The target is coenzyme PQQ synthesis protein D (PqqD) from Acidobacteriaceae, or possibly one domain of it, and the binder is a nanobody. Every structure and outcome here is a computed prediction, and none comes from an experiment.

Target sequence: MLTGNTTVQRVSHTIDAEFQDSLIMLDPVRGKYLALNAVGRRIWQLLEEPTTVDRLSATLLMEFDVPPTTCLDETRQLLERLSALELLQIDSHG

Starting nanobody: QVQLVESGGGSVQAGGSLRLSCAASGVIPSAPVGGWFRQAPGKQREFVAAIIVLSGSTYYADSVKGRFTITRDNAKNTMYLQMDSLKPEDTAVYYCNAAWGVGPYNLDDYWGQGTQVTVSS

Predicted starting complex, target first:
Amino acid sequence: MLTGNTTVQRVSHTIDAEFQDSLIMLDPVRGKYLALNAVGRRIWQLLEEPTTVDRLSATLLMEFDVPPTTCLDETRQLLERLSALELLQIDSHG
Amino acid sequence: QVQLVESGGGSVQAGGSLRLSCAASGVIPSAPVGGWFRQAPGKQREFVAAIIVLSGSTYYADSVKGRFTITRDNAKNTMYLQMDSLKPEDTAVYYCNAAWGVGPYNLDDYWGQGTQVTVSS
């Protein structure tokens, strides 16, 4: 479970293509594609450098007109999805 | 129904060249990314090359960089893989693929049936 102070960073091996407001990503290791909407694309950009779930959510709240609990919830859901796809590095301590 | 068909495979001596083609049939949406993968017997499918349609940017596996070239003819909706300086380790079934988004979270990815490339020493 990701906490607000958990450090996360995206992998760098995907091939990324913009398509309208979306991001289409090819993971060449697994031969899989992923689509991200505008908010997900922005999260992916912010993940280029190590950051925390709290910092991501705070940034998104300044850039998008969304309720704070919704923003945090959807950010966590996307990060968990990226982790399950092995596209996210997580600094966790047991 | 979109179908991808590879052609141009065959047998060649080491150091030779082949050009693979990937043609799409049916009603074809504009795919933002197209690619080539290959699978040798007993191995997992591996990435070979990709091209981003709008920018023309290309990407290659390290094992083929400098020897293989991916291109696309948008008017013919056909993607090509030029393979030069072929080595026996390039022997594999080569698959083309393309992905097309039908929504922000859903993709349709299309794969061909594959074409055999055999490189003799």

Residues are numbered sequentially along each chain, without an antibody numbering scheme. The starting design sits against the target's strands and nearby loops. In CDR1, Pro32 rests on the target's Phe19 and Ile24, and Val33 on its Ile24 and Tyr33. Ile52 and Tyr59 of CDR2 meet the target's Ile15, as does the framework residue Phe47. In CDR3, Asn97 hydrogen-bonds to the target's Tyr33, Leu107 lies along its Tyr33 to Ala35, and Pro104 and Tyr105 reach its Asn37. Each candidate is compared with the parent sequence, the best design up to that point.

What happens with serine in place of Pro29?

Computed binding stays about the same, and the parent sequence is kept. Neither residue makes steady contact with the target from this CDR1 position. Elsewhere, the binder's Asp109 gains a salt bridge with the target's Lys32, to no clear benefit.

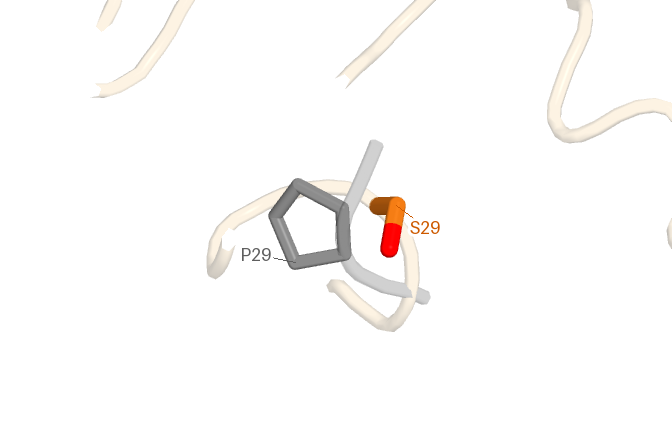
Serine in place of Pro29, with no target residue near enough to draw; close-ups show the old side chain in gray, the new one in orange and target residues in blue. In every panel, a dashed line is a polar contact in that particular model; the text follows the consensus of the predictions, so the two can differ.

How does aspartate in place of Tyr105 fare?

The modelled interaction gets stronger, and this candidate becomes the parent sequence. The tyrosine in CDR3 lay against the target's Asn37, whereas the aspartate forms a salt bridge with its Arg81. A negative charge within reach of that arginine probably offers more than the ring did.

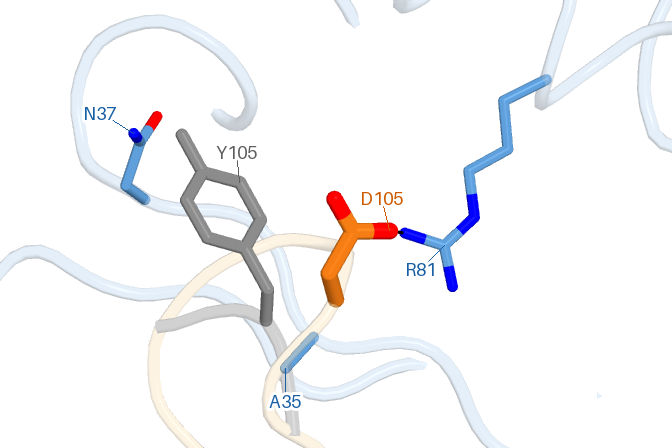
Aspartate in place of Tyr105, with the target's Ala35, Asn37 and Arg81.

What does glutamate in place of Asp109 do?

Computed binding goes up, and the mutation is carried forward. The aspartate in CDR3 only grazed the target's Tyr33. Glutamate has the same charge and is one carbon longer, which seems to give it the reach to lie against Tyr33 and hydrogen-bond to its backbone.

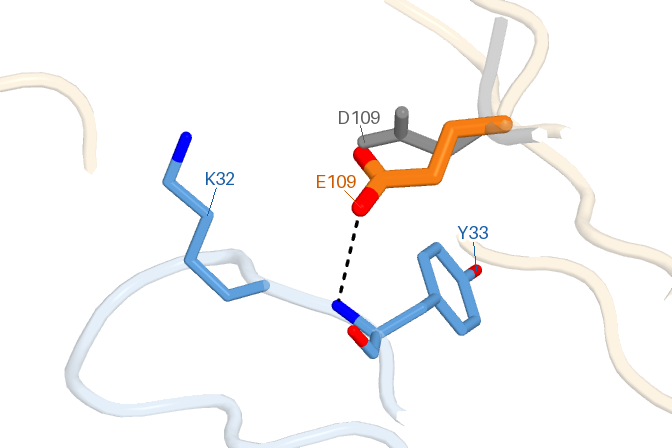
Glutamate in place of Asp109, with the target's Lys32 and Tyr33.

How does the design respond to leucine in place of Gly103?

This candidate is disfavored by the calculation and is dropped. The CDR3 glycine had little contact with the target's Ala35, Leu36 and Asn37, while leucine presses on its Ser22, Ala35 and Leu36. The added contact does not explain the loss, though the loop may need glycine's flexibility or small size.

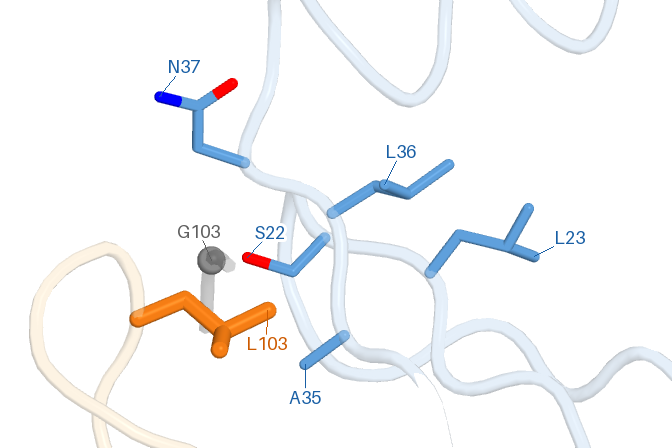
Leucine in place of Gly103, with the old binder laid onto the new pose and the target's Ser22, Leu23, Ala35, Leu36 and Asn37.

What about histidine in place of Ala50?

Computed binding goes down sharply, so alanine stays. This CDR2 residue just brushed the target's Ile15 and Leu26. With histidine, the complex has no reliably predicted arrangement, so new contacts cannot be described. A bulky, polar ring plausibly fits badly beside those hydrophobic side chains.

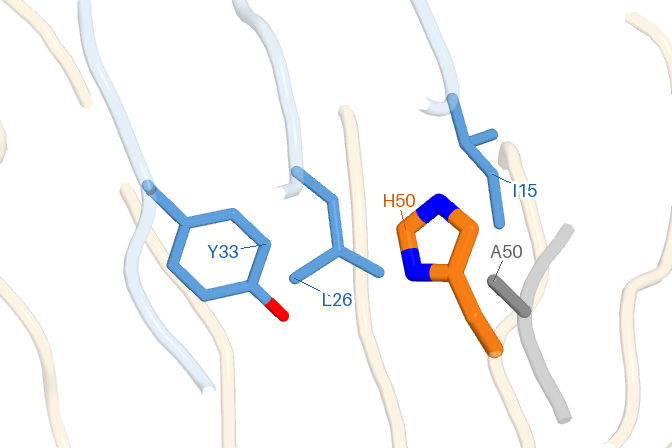
Histidine in place of Ala50, with the target's Ile15, Leu26 and Tyr33.

What comes of arginine in place of Leu54?

The modelled interaction is essentially unchanged, and the parent sequence stands. The CDR2 leucine only skimmed the target's Glu18, and arginine finds no lasting partner despite that nearby negative charge. Contacts gained in CDR3, including a backbone hydrogen bond from Pro104 to the target's Asn37, bring no clear advantage.

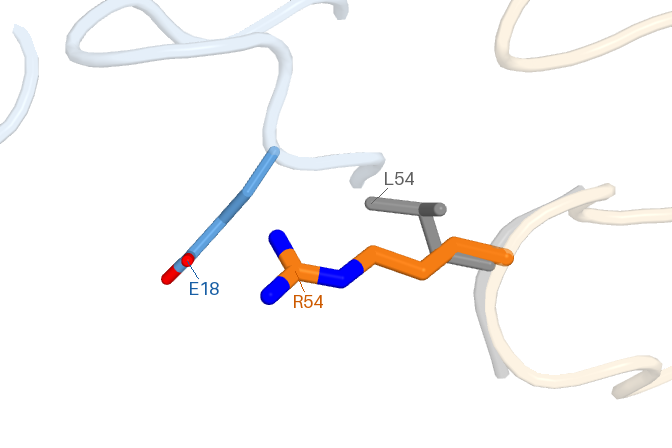
Arginine in place of Leu54, with the target's Glu18.

What happens with serine in place of Pro29, isoleucine in place of Val33 and arginine in place of Leu54 together?

The combination is favored by the calculation, and all three mutations enter the parent sequence. Ser29 and Arg54 again make no steady contact. In CDR1, Ile33 keeps valine's contacts with the target's Ala17, Ile24 and Tyr33 and extends to its Ile15 and Leu26. The binder's Glu109 also meets the target's Lys32, while Ile52 leaves the target's Ala17. Fuller coverage of this hydrophobic patch is a plausible reason, but isoleucine is never tested alone, so the gain belongs to the set.

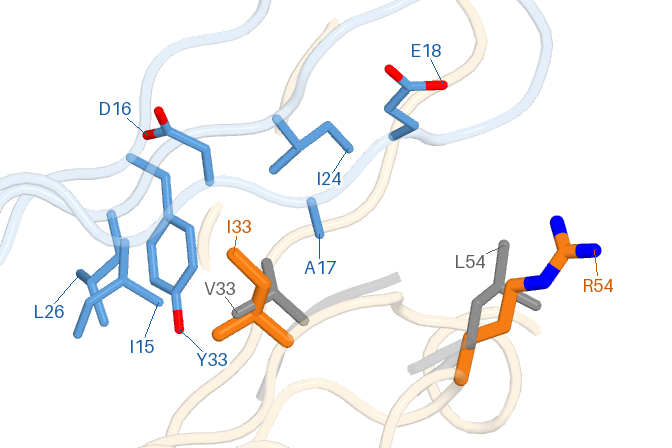
Isoleucine in place of Val33 and arginine in place of Leu54, with target residues including Ile15, Ala17, Glu18, Ile24, Leu26 and Tyr33.

How does tyrosine in place of Asn97 fare?

The modelled interaction gets much weaker, and the mutation is discarded. The CDR3 asparagine both touched the target's Tyr33 and hydrogen-bonded to it. Tyrosine lies against the target's Leu26 and Tyr33 without that bond, and the binder's Leu107 loses the target's Ala35. The site appears to suit a compact polar side chain better than a large ring.

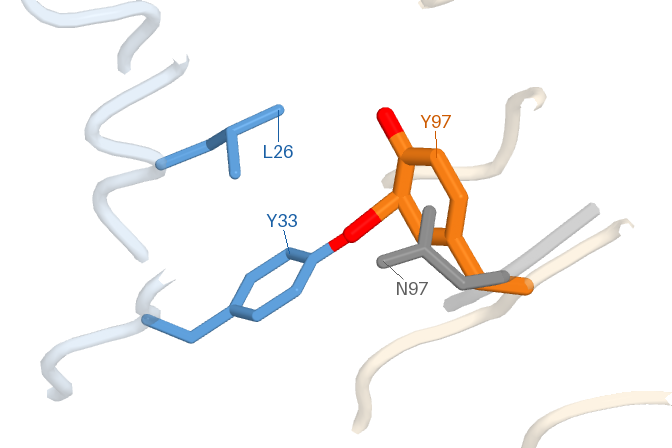
Tyrosine in place of Asn97, with the target's Leu26 and Tyr33.

What is the joint effect of glutamine in place of Ser30, threonine in place of Pro32 and phenylalanine in place of Leu107?

Computed binding holds roughly level, and none of these is adopted. In CDR1, Gln30 loses serine's faint contact with the target's Phe19, and Thr32 keeps the target's Ile24 but lets go of Phe19. In CDR3, Phe107 covers the target's Tyr33, Leu34 and Ala35 just as leucine did. Other contacts come and go, and gains and losses among the mutations could be cancelling.

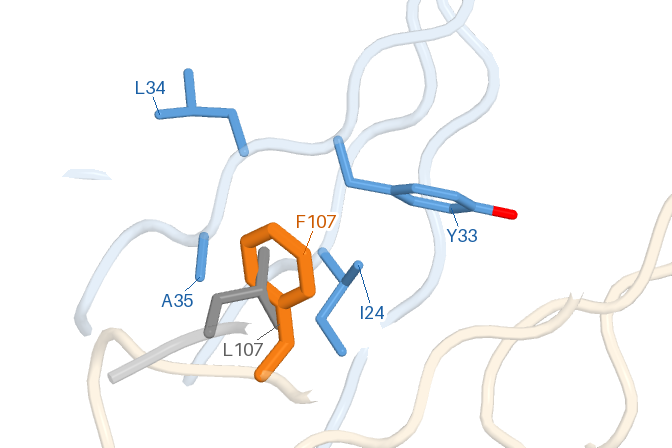
Phenylalanine in place of Leu107, with the target's Ile24, Tyr33, Leu34 and Ala35.

And tyrosine in place of Leu107?

Computed binding goes down, so leucine remains. Tyrosine touches the same stretch of the target, Tyr33 to Ala35, and adds a hydrogen bond to the backbone of Tyr33, while the binder's Glu109 loses the target's Lys32. Burying a polar hydroxyl here may cost more than the new bond returns.

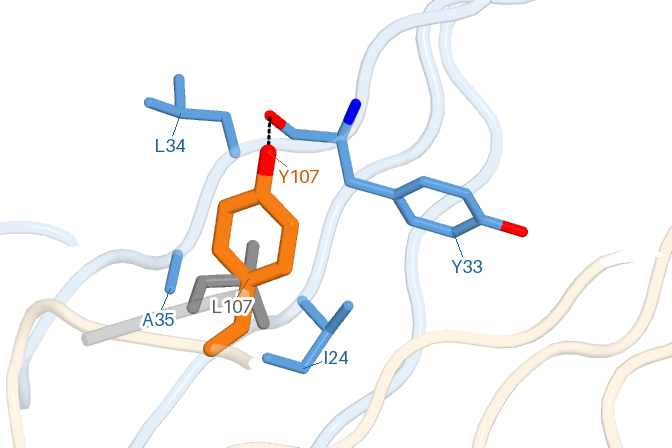
Tyrosine in place of Leu107, with the target's Ile24, Tyr33, Leu34 and Ala35.

What follows from combining phenylalanine in place of Ile52, lysine in place of Trp100 and leucine in place of Gly101?

The calculation disfavors this candidate, and the parent sequence is retained. In CDR2, Phe52 spreads from the target's Ile15 onto its Asp16 and Ala17. In CDR3, Lys100 gives up tryptophan's contact with the target's Phe19, while Leu101 reaches the target's Phe19, Ser22 and Ile24. The binder's Ile33 also loses the target's Ile15, Ala17 and Ile24. This candidate alone cannot show which mutation is responsible.

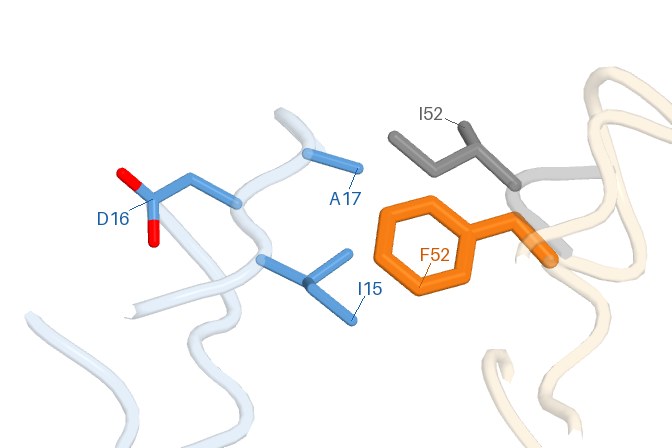
Phenylalanine in place of Ile52, with the target's Ile15, Asp16 and Ala17.

What does valine in place of Tyr59 do?

The modelled interaction gets weaker, and tyrosine is kept. Both residues touch the target's Ile15 from CDR2, so the contacts give no clear explanation. The broad ring may simply cover that hydrophobic side chain more fully.

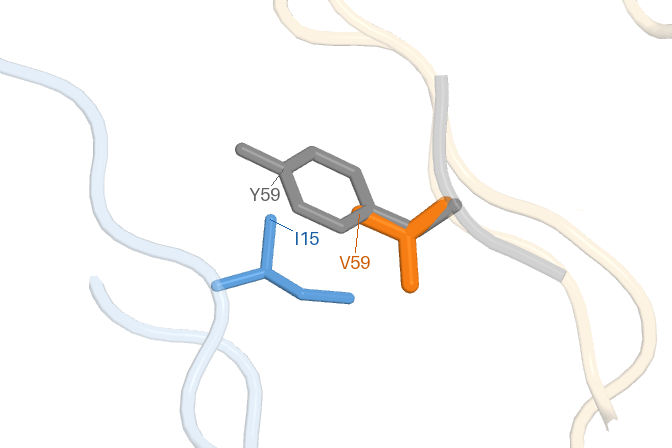
Valine in place of Tyr59, with the target's Ile15.

How does the design respond to asparagine in place of Leu107?

This mutation is disfavored by the calculation and left behind. Asparagine stays on the target's Tyr33 and hydrogen-bonds to its backbone, but gives up the target's Leu34 and Ala35. The binder's Glu109 again loses the target's Lys32. Together with the tyrosine result, this suggests that nonpolar coverage matters more here than a hydrogen bond.

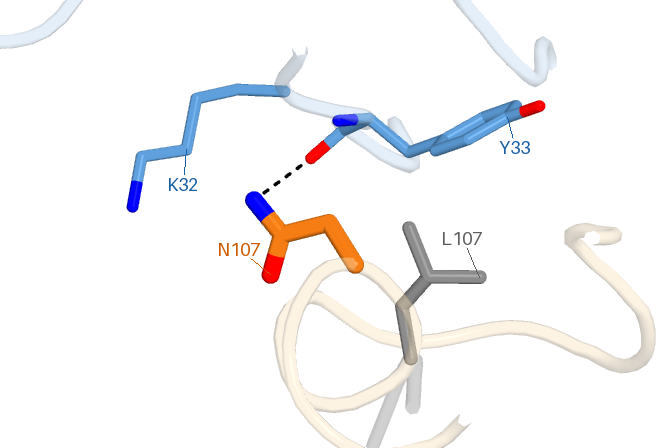
Asparagine in place of Leu107, with the old binder laid onto the new pose and the target's Lys32 and Tyr33.

What about leucine in place of Gly101 on its own?

Computed binding goes up, making this the new parent sequence. Glycine hardly reached the target's Phe19, whereas leucine settles against its Phe19, Ser22 and Ile24, apparently filling a mostly hydrophobic gap. The backbone of the binder's Pro104 gains a hydrogen bond to the target's Ser22. Some contacts lapse, including that of the binder's Trp100 with the target's Phe19. The earlier loss in combination therefore probably arose from the accompanying mutations.

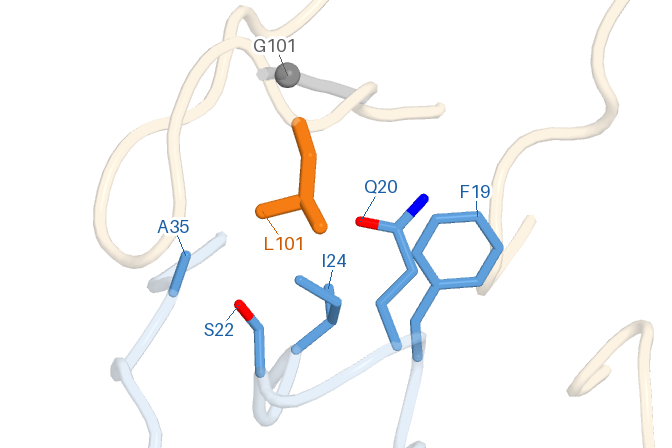
Leucine in place of Gly101, with the target's Phe19, Gln20, Ser22, Ile24 and Ala35.

What comes of methionine in place of Gly34?

The modelled interaction is about as strong as before, and glycine stays. Either residue makes only glancing contact with the target's Tyr33 from CDR1, so the longer side chain seems to add little. Elsewhere, some contacts are gained and others lost.

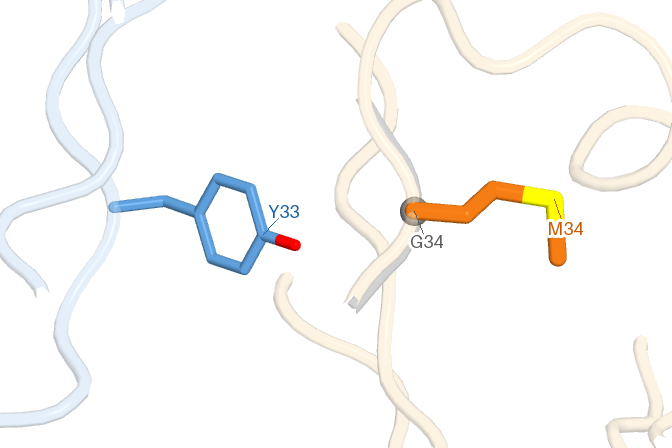
Methionine in place of Gly34, with the target's Tyr33.

How does phenylalanine in place of Ile52 fare on its own?

The modelled interaction gets weaker, and the candidate is set aside. The ring keeps isoleucine's contacts with the target's Ile15 and Ala17 and adds its Asp16, but the binder's Ile33 loses the target's Ile15, Ala17 and Met25. Ile33 also lost ground in the earlier combination containing Phe52, which suggests that the ring crowds it off their shared patch.

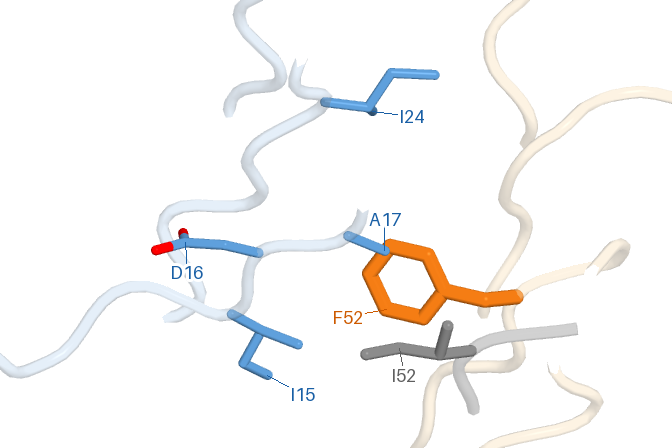
Phenylalanine in place of Ile52, with the target's Ile15, Asp16, Ala17 and Ile24.

What happens with tryptophan in place of Ala98?

Computed binding goes down, and alanine is retained. The CDR3 alanine lightly touched the target's Tyr33, while tryptophan makes no steady target contact, and the binder's Ile33 loses the target's Met25. The contacts say little about why, though the bulky ring may disturb the base of the loop.

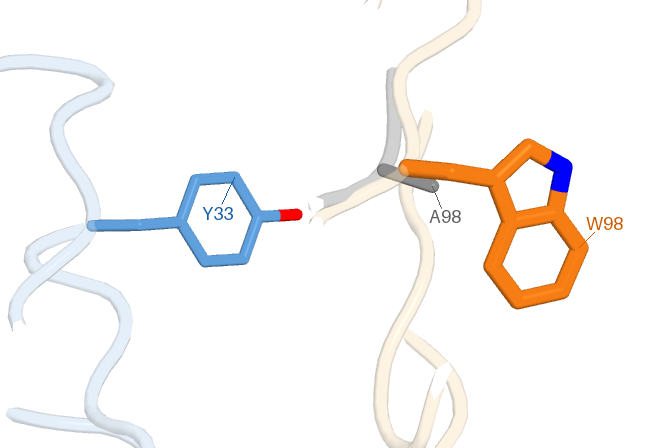
Tryptophan in place of Ala98, with the target's Tyr33.

The best design overall carries Ser29, Ile33, Arg54, Leu101, Asp105 and Glu109. Its computed binding is far stronger than that of the starting design, and its interface is predicted with confidence.

Final nanobody: QVQLVESGGGSVQAGGSLRLSCAASGVISSAPIGGWFRQAPGKQREFVAAIIVRSGSTYYADSVKGRFTITRDNAKNTMYLQMDSLKPEDTAVYYCNAAWLVGPDNLDEYWGQGTQVTVSS

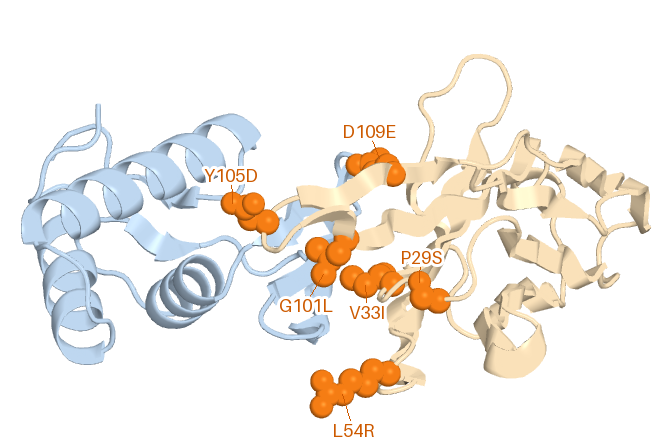
The whole final complex, with the target in pale blue, the binder in pale orange and side chains that differ from the start as orange spheres.

What does this target want from a binder?

The predictions favor close-fitting hydrophobic side chains over the target's Ile15, Ala17, Phe19, Ile24, Leu26 and Tyr33. The binder supplies these through Ile33, Ile52 and Leu101, supported by Pro32, Phe47 and the ring of Tyr59. Position 107 is best kept nonpolar against the target's Tyr33 to Ala35.

The favored polar residues are a compact asparagine at binder position 97, bonding to the target's Tyr33, and glutamate at 109, reaching that residue's backbone. Aspartate is favored over tyrosine at 105, although its salt bridge with the target's Arg81 is not among the final contacts, where it rests on the target's Leu36 and Asn37.

The predictions argue against bulkier residues at binder positions 50, 52, 97, 98 and 103, valine at 59, and polar groups at 107. Single mutations at 29, 34 and 54 make little difference. Extra contacts are favored only in some places, apparently where a side chain fills a gap without displacing its neighbours.